Researcher: The target is a putative nucleic acid-binding protein from Nitrosomonadales that contains a PIN domain. Its site is a largely helical surface with adjoining loops, and the binder is a nanobody.

Target sequence: MPAKAFIDTNIVIYSLGPNSAKATLAAPLFADHPTISTQVLSETANVARKKLAMPLSEIGKLLAMLEATCRVEIVTPATMHRALDISGRHGFSWFDSLIVASALEAGCDALYTEDLQHGQVLEGKLTVTNPFSV

Starting nanobody: QVQLQESGGGLVQPGGSLRLSCAASGSISKIYMVGWYRQPPGKQREWVATILDFGWKNYADSVKGRFAISRDNAKNTVYLQMNDLKPEDTAVYYCNAIAPGSSSWGQGTQVTVSS

Predicted structure:
Amino acid sequence: MPAKAFIDTNIVIYSLGPNSAKATLAAPLFADHPTISTQVLSETANVARKKLAMPLSEIGKLLAMLEATCRVEIVTPATMHRALDISGRHGFSWFDSLIVASALEAGCDALYTEDLQHGQVLEGKLTVTNPFSV
Amino acid sequence: QVQLQESGGGLVQPGGSLRLSCAASGSISKIYMVGWYRQPPGKQREWVATILDFGWKNYADSVKGRFAISRDNAKNTVYLQMNDLKPEDTAVYYCNAIAPGSSSWGQGTQVTVSS
């Protein structure tokens, strides 16, 4: 059964190939119109510049490609207040709490990330999936 | 729906070269990302190279400087030029294309590097 999936920033970056094993597992996740957020776009731009040495003009094209390929959730003040609640309940970092809040607001069933516990079910709905977990 | 056909594989001696092609066919929308992957005998499929629709490229460390990915948008074809081939490059090579609402894999082409 296809799940509505949210993709974290690291998954986006690995899909571009900085790690061979992780690129193989990350790239196919984009086939099913996954969800990302404006936070993911912002973080992707920063990492592309710093780690991939991507020129700014190409970063703009990368962001446009992601917007065309993915559903994009906007981080709003309401998202931030939900993230505060999530951080208080689960003890996640601020940026991880924002990602979880965005995924819940989008109605996602799965959150693909390297940074949270694989298999954890959040709010009775959102399953954390580390696609690299062995 | 995008369909892909790899070609150009074969048997080659160490130090030799091959050029693989990945041709897209059928009615297609804009392909955003094409990757080359390979599956060595008895091993998992591994990423080799990526090219984005605007020309940005990236390579696995094991092939950097020896392989070159390129794209001919007029022919809807992506190429992998493989130079200075080594026995460890022996694998079935696959291409994968990501387009709006679609991910497609080719059938694969065998590359064998042997003395």

Modeller: Every structure and binding effect here comes from prediction, with nothing measured. Numbering runs sequentially along each chain, without an antibody scheme.

Researcher: What does p.Leu52Met do? The binder's Leu52, in CDR2, rests against the target's Leu16 and Met65.

Modeller: Predicted affinity falls. Methionine reaches only Leu16, and the binder's Asn58 loses its hydrogen bond to that residue's backbone. A flexible, unbranched chain may fit this hydrophobic spot less snugly. The starting nanobody remains the working design.

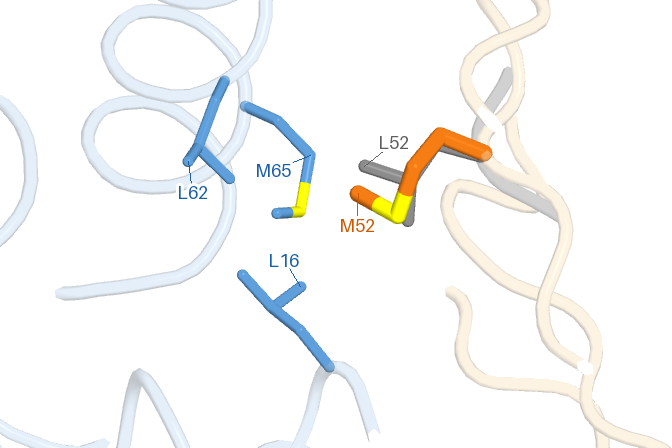
The edit p.Leu52Met near target Leu16, Leu62 and Met65, with the old side chain gray, the new one orange and target residues blue. These views use one predicted model apiece and draw its polar contacts as dashes; some don't hold up in repeat predictions, and the text doesn't count them.

Researcher: And p.Val34Thr in CDR1 with p.Pro100Ala in CDR3? Neither original residue has a steady target contact.

Modeller: Predicted affinity rises, and both edits enter the working design. Thr34 still makes no steady contact, while Ala100 grazes the target's Ala68 and Thr69. Removing proline may relax the loop, but neither edit can be credited alone.

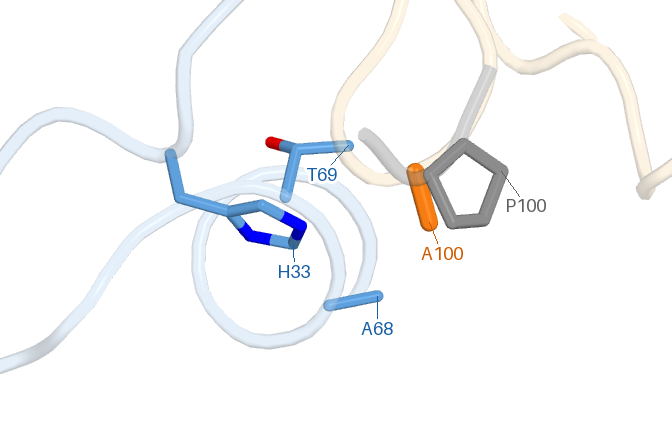
The edit p.Pro100Ala near target His33, Ala68 and Thr69.

Researcher: What about p.Phe54Gln with p.Trp56Val in CDR2? Phe54 lies against the target's Glu58, Lys61 and Leu62, and Trp56 against its Leu16, Leu52, Met54 and Glu58.

Modeller: Predicted affinity falls sharply, and no reliable binding arrangement emerges. Losing both rings probably strips away too much hydrophobic surface, so the pair is dropped.

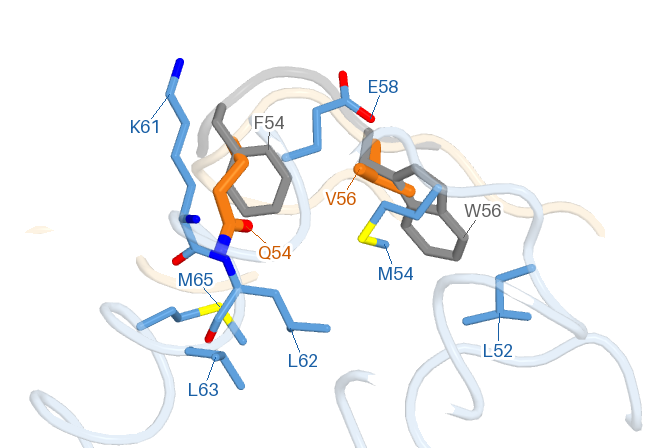
The edits p.Phe54Gln and p.Trp56Val laid onto the earlier design's pose, near target Leu52, Met54, Glu58, Lys61, Leu62 and Met65.

Researcher: Does p.Phe54Trp change things, with a larger ring beside target Glu58, Lys61 and Leu62?

Modeller: It lowers predicted affinity, so phenylalanine stays. Tryptophan keeps those neighbours and adds a hydrogen bond to Glu58. The contacts don't explain the decline, though the extra bulk may fit awkwardly.

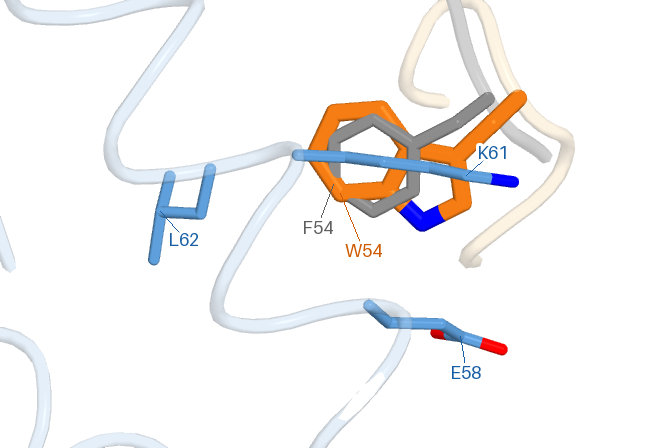
The edit p.Phe54Trp near target Glu58, Lys61 and Leu62.

Researcher: Take p.Tyr32Gly with p.Gly101Ala. Tyr32 in CDR1 covers the target's Met65, Ala68 and Thr69, while Gly101 in CDR3 brushes its Ala31 and His33.

Modeller: That variant's predicted affinity falls, and it is set aside. Gly32 only skims Met65, and Ala101 only His33. Lost aromatic packing is a plausible cause, though restricting CDR3 could contribute.

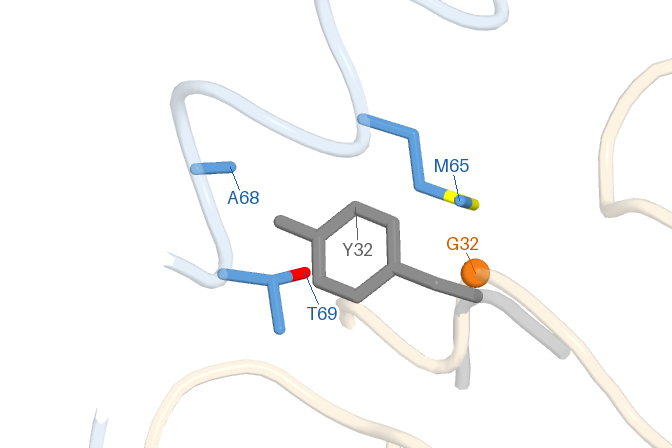
The edit p.Tyr32Gly near target Met65, Ala68 and Thr69.

Researcher: How does p.Leu52Met fare with Thr34 and Ala100 present? Leucine still meets target Leu16 and Met65.

Modeller: Predicted affinity falls again, and leucine stays. This time methionine keeps both contacts, so losing Met65 cannot be the general explanation. Side-chain shape or flexibility seems more likely.

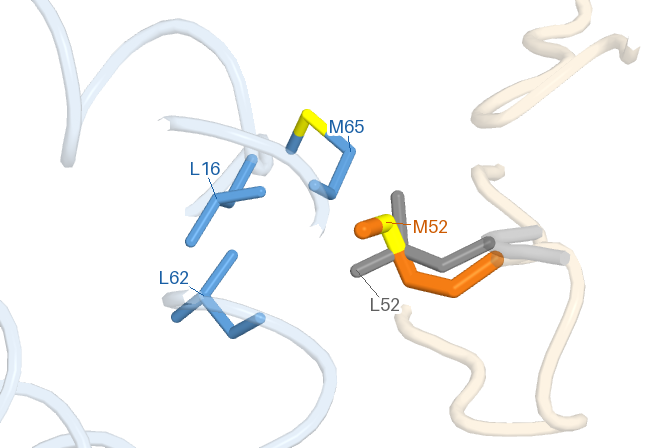
The edit p.Leu52Met near target Leu16, Leu62 and Met65.

Researcher: Consider p.Tyr32Phe with p.Phe54Ala. The tyrosine contacts target Met65, Ala68 and Thr69, and the phenylalanine Glu58, Lys61 and Leu62.

Modeller: A large fall in predicted affinity rules the pair out, and the nanobody's placement becomes uncertain. Position 32 loses just a hydroxyl while position 54 loses a whole ring, making the latter the likelier cause.

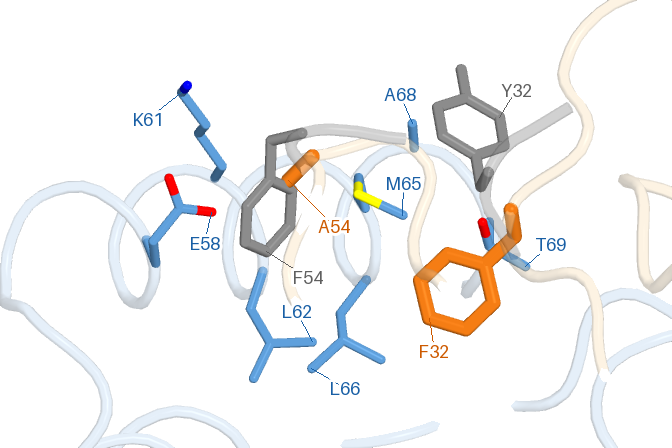
The edits p.Tyr32Phe and p.Phe54Ala near target Glu58, Lys61, Leu62, Met65, Ala68 and Thr69.

Researcher: And p.Phe54Val alone, at that same patch of target Glu58, Lys61 and Leu62?

Modeller: Predicted affinity falls steeply, with no dependable pose, so the edit is discarded. Valine is hydrophobic but probably too short to cover Leu62 and the carbon stretches of the two charged side chains.

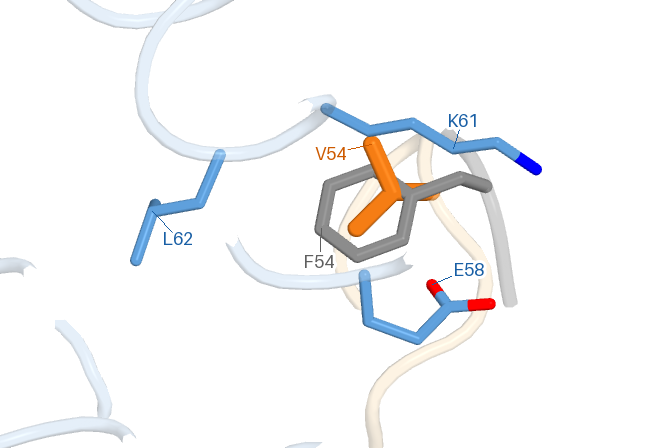
The edit p.Phe54Val near target Glu58, Lys61 and Leu62.

Researcher: What of p.Phe54Tyr with p.Ala100Ser? Each adds a hydroxyl, one by target Glu58, Lys61 and Leu62, the other where alanine grazes Ala68 and Thr69.

Modeller: Predicted affinity falls a long way, and the complex has no convincing arrangement. Either hydroxyl might be costly to bury without a partner. Neither edit is kept.

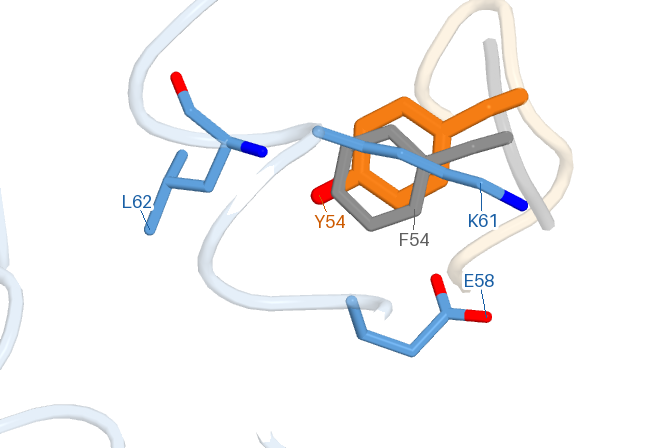
The edit p.Phe54Tyr near target Glu58, Lys61 and Leu62.

Researcher: Ala99 in CDR3 has no steady target contact. What happens with p.Ala99Gly?

Modeller: Predicted affinity rises, and the working design takes the glycine. It lightly touches the target's Thr69, while the binder's Tyr37 loses contact with target Thr24. Those shifts hardly explain the gain, but added backbone freedom may help CDR3 settle.

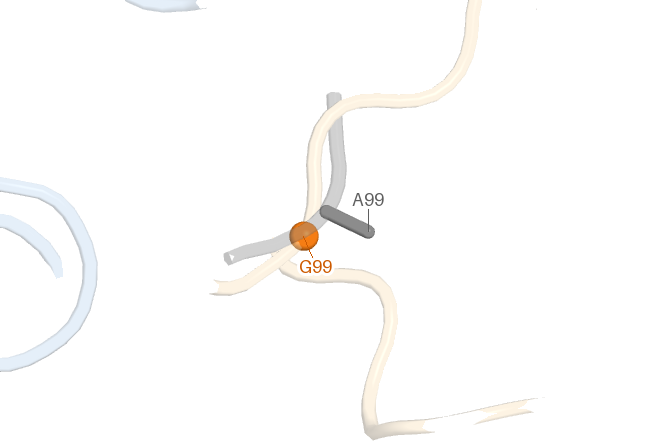
The edit p.Ala99Gly, with no target residue close enough to be drawn.

Researcher: What about p.Trp56Lys? The tryptophan currently lies against the target's Leu16, Leu52 and Met54.

Modeller: There is a large fall in predicted affinity, so tryptophan stays. Lysine makes only glancing contact with target Met54 and Glu58, although the binder's Met33 now meets target Met65. An opposite charge near Glu58 apparently cannot replace a broad ring on a hydrophobic patch.

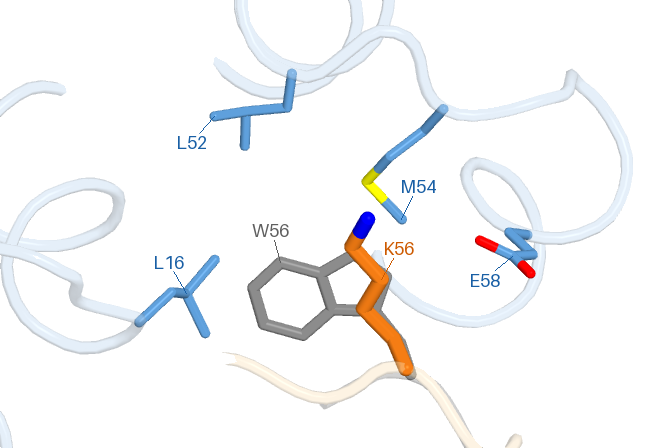
The edit p.Trp56Lys near target Leu16, Leu52, Met54 and Glu58.

Researcher: And p.Ile98Leu, where CDR3 meets the target's Phe30?

Modeller: With this edit predicted affinity rises, and it joins the working design. Leucine also contacts Phe30, so the partner is unchanged. Branching farther from the backbone may suit that ring better.

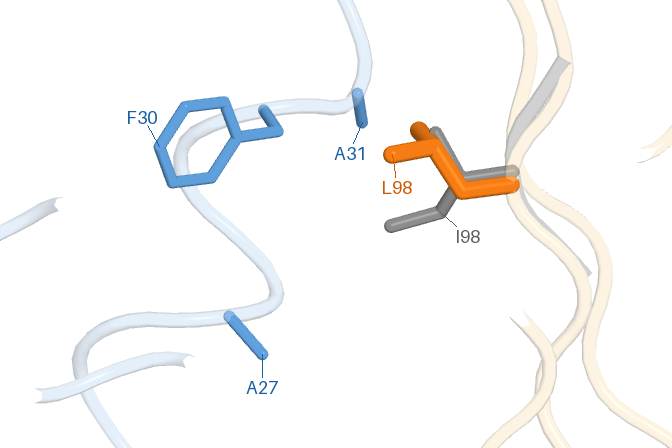
The edit p.Ile98Leu near target Ala27, Phe30 and Ala31.

Researcher: What does p.Phe54Tyr do by itself, against target Glu58, Lys61 and Leu62?

Modeller: Predicted affinity falls sharply, no trustworthy pose remains, and phenylalanine is retained. Here the hydroxyl alone is enough. Since tryptophan does hold a pose, the trouble may be a polar group at the ring's tip, more than size itself.

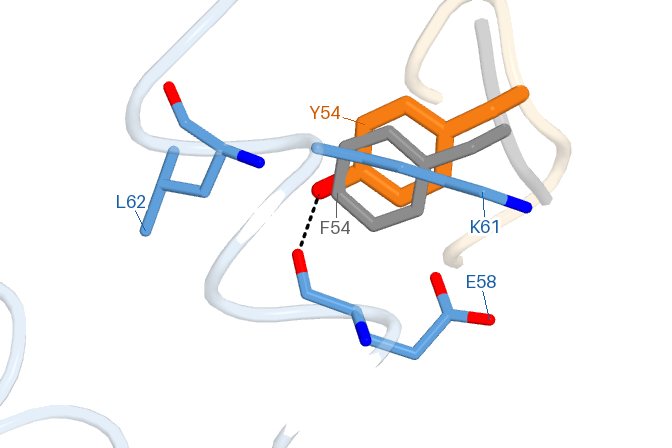
The edit p.Phe54Tyr near target Glu58, Lys61 and Leu62.

Researcher: How about p.Leu52Val, at the contact with target Leu16 and Met65?

Modeller: It is dropped after a steep fall in predicted affinity, with the binding arrangement unresolved. Valine probably lacks the reach that leucine and methionine share.

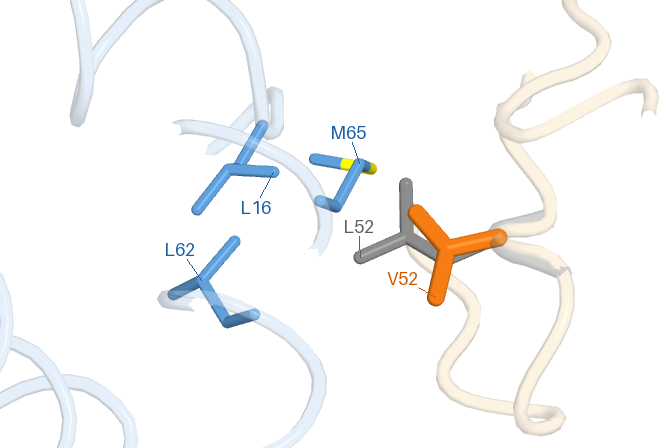
The edit p.Leu52Val near target Leu16, Leu62 and Met65.

Researcher: Take p.Met33Ser with p.Leu98Ile. Met33 in CDR1 brushes target Leu16 and Ala27, and Leu98 sits against Phe30.

Modeller: Predicted affinity falls heavily, so neither carries forward. Ser33 has no steady contact, while Ile98 meets Ala27 and Phe30. In the binder's framework, Trp47 loses packing with target Leu16 and Thr24, and Tyr37 regains Thr24. The reversion undoes an earlier gain, and Met33 may also help support the surrounding interface.

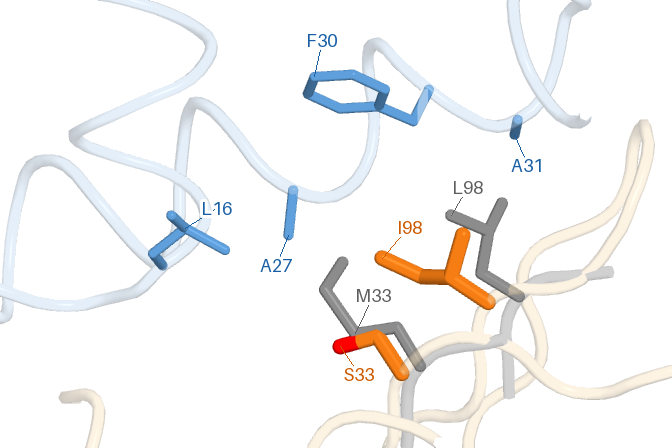
The edits p.Met33Ser and p.Leu98Ile near target Leu16, Ala27, Phe30 and Ala31.

Researcher: And p.Leu52Phe with p.Phe54Tyr? The leucine contacts target Leu16 and Met65, and the phenylalanine Glu58, Lys61 and Leu62.

Modeller: Once more predicted affinity falls far, without a credible pose, and the working design stands. Tyr54 does this alone, so all we learn about Phe52 is that it offers no rescue.

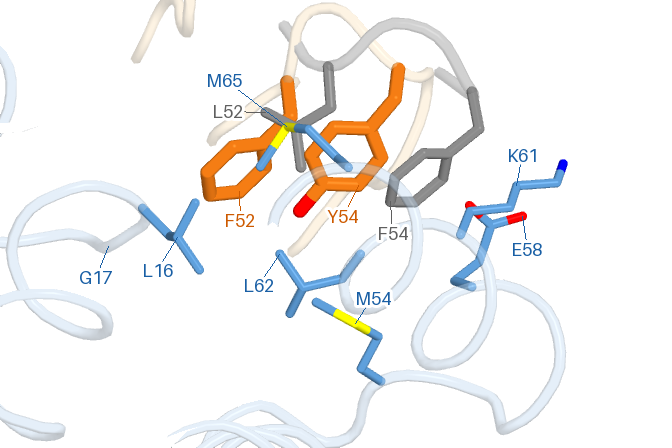
The edits p.Leu52Phe and p.Phe54Tyr near target Leu16, Glu58, Lys61, Leu62 and Met65.

Researcher: What about p.Leu52Phe with p.Ser102His? Leu52 meets target Leu16 and Met65, and Ser102 in CDR3 forms a backbone-to-backbone hydrogen bond with Ala31.

Modeller: The fall in predicted affinity is large, and the pair is discarded. Phe52 keeps both neighbours, but His102 only brushes Ala31, without the hydrogen bond, and the binder's Trp47 loses target Leu16. Extra bulk at either position could be responsible.

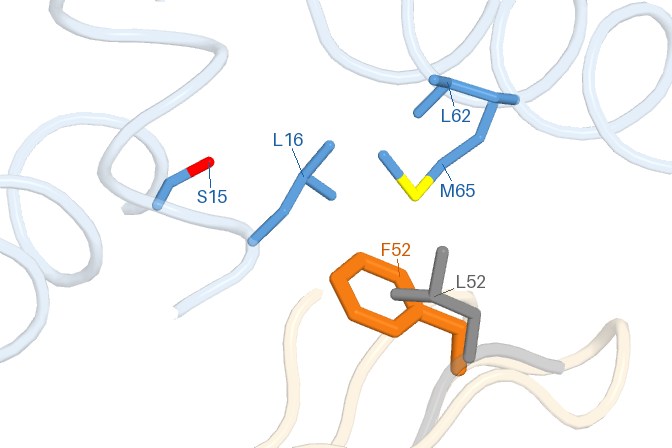
The edit p.Leu52Phe near target Ser15, Leu16, Leu62 and Met65.

Researcher: Which design comes out best overall?

Modeller: The one carrying p.Val34Thr, p.Ile98Leu, p.Ala99Gly and p.Pro100Ala. Its predicted affinity is far above the start's, and its interface is modelled with confidence.

Its sequence: QVQLQESGGGLVQPGGSLRLSCAASGSISKIYMTGWYRQPPGKQREWVATILDFGWKNYADSVKGRFAISRDNAKNTVYLQMNDLKPEDTAVYYCNALGAGSSSWGQGTQVTVSS

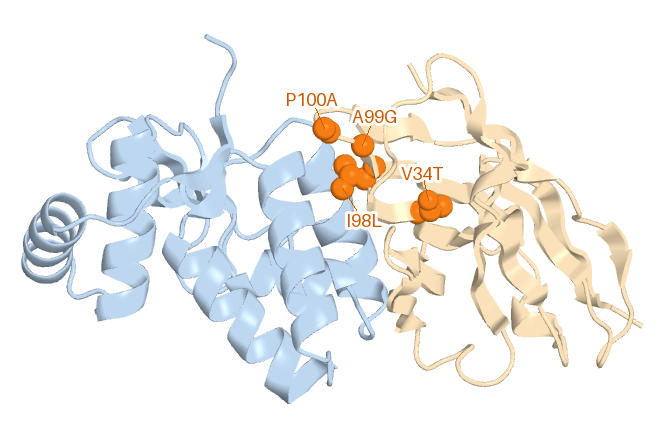
The whole final complex, with the target pale blue, the binder pale orange and side chains that differ from the start as orange spheres.

Researcher: So what does this target want from a binder?

Modeller: The predictions favor a closely fitted hydrophobic CDR2: leucine at 52 against target Leu16 and Met65, phenylalanine at 54 against Glu58, Lys61 and Leu62, and tryptophan at 56 over Leu16, Leu52 and Met54. The binder's Tyr32 covers target Met65, Ala68 and Thr69. Its Trp47 spans the stretch from target Leu16 to Thr24, and its Asn58 hydrogen-bonds to the Leu16 backbone, though neither is varied here.

In CDR3, they favor leucine at 98 against target Phe30, followed by small residues, with Gly101 and Ser102 making backbone hydrogen bonds to target His33 and Ala31. They weigh against shortening the side chains at 52 or 54, methionine at 52, tyrosine or tryptophan at 54, and lysine at 56.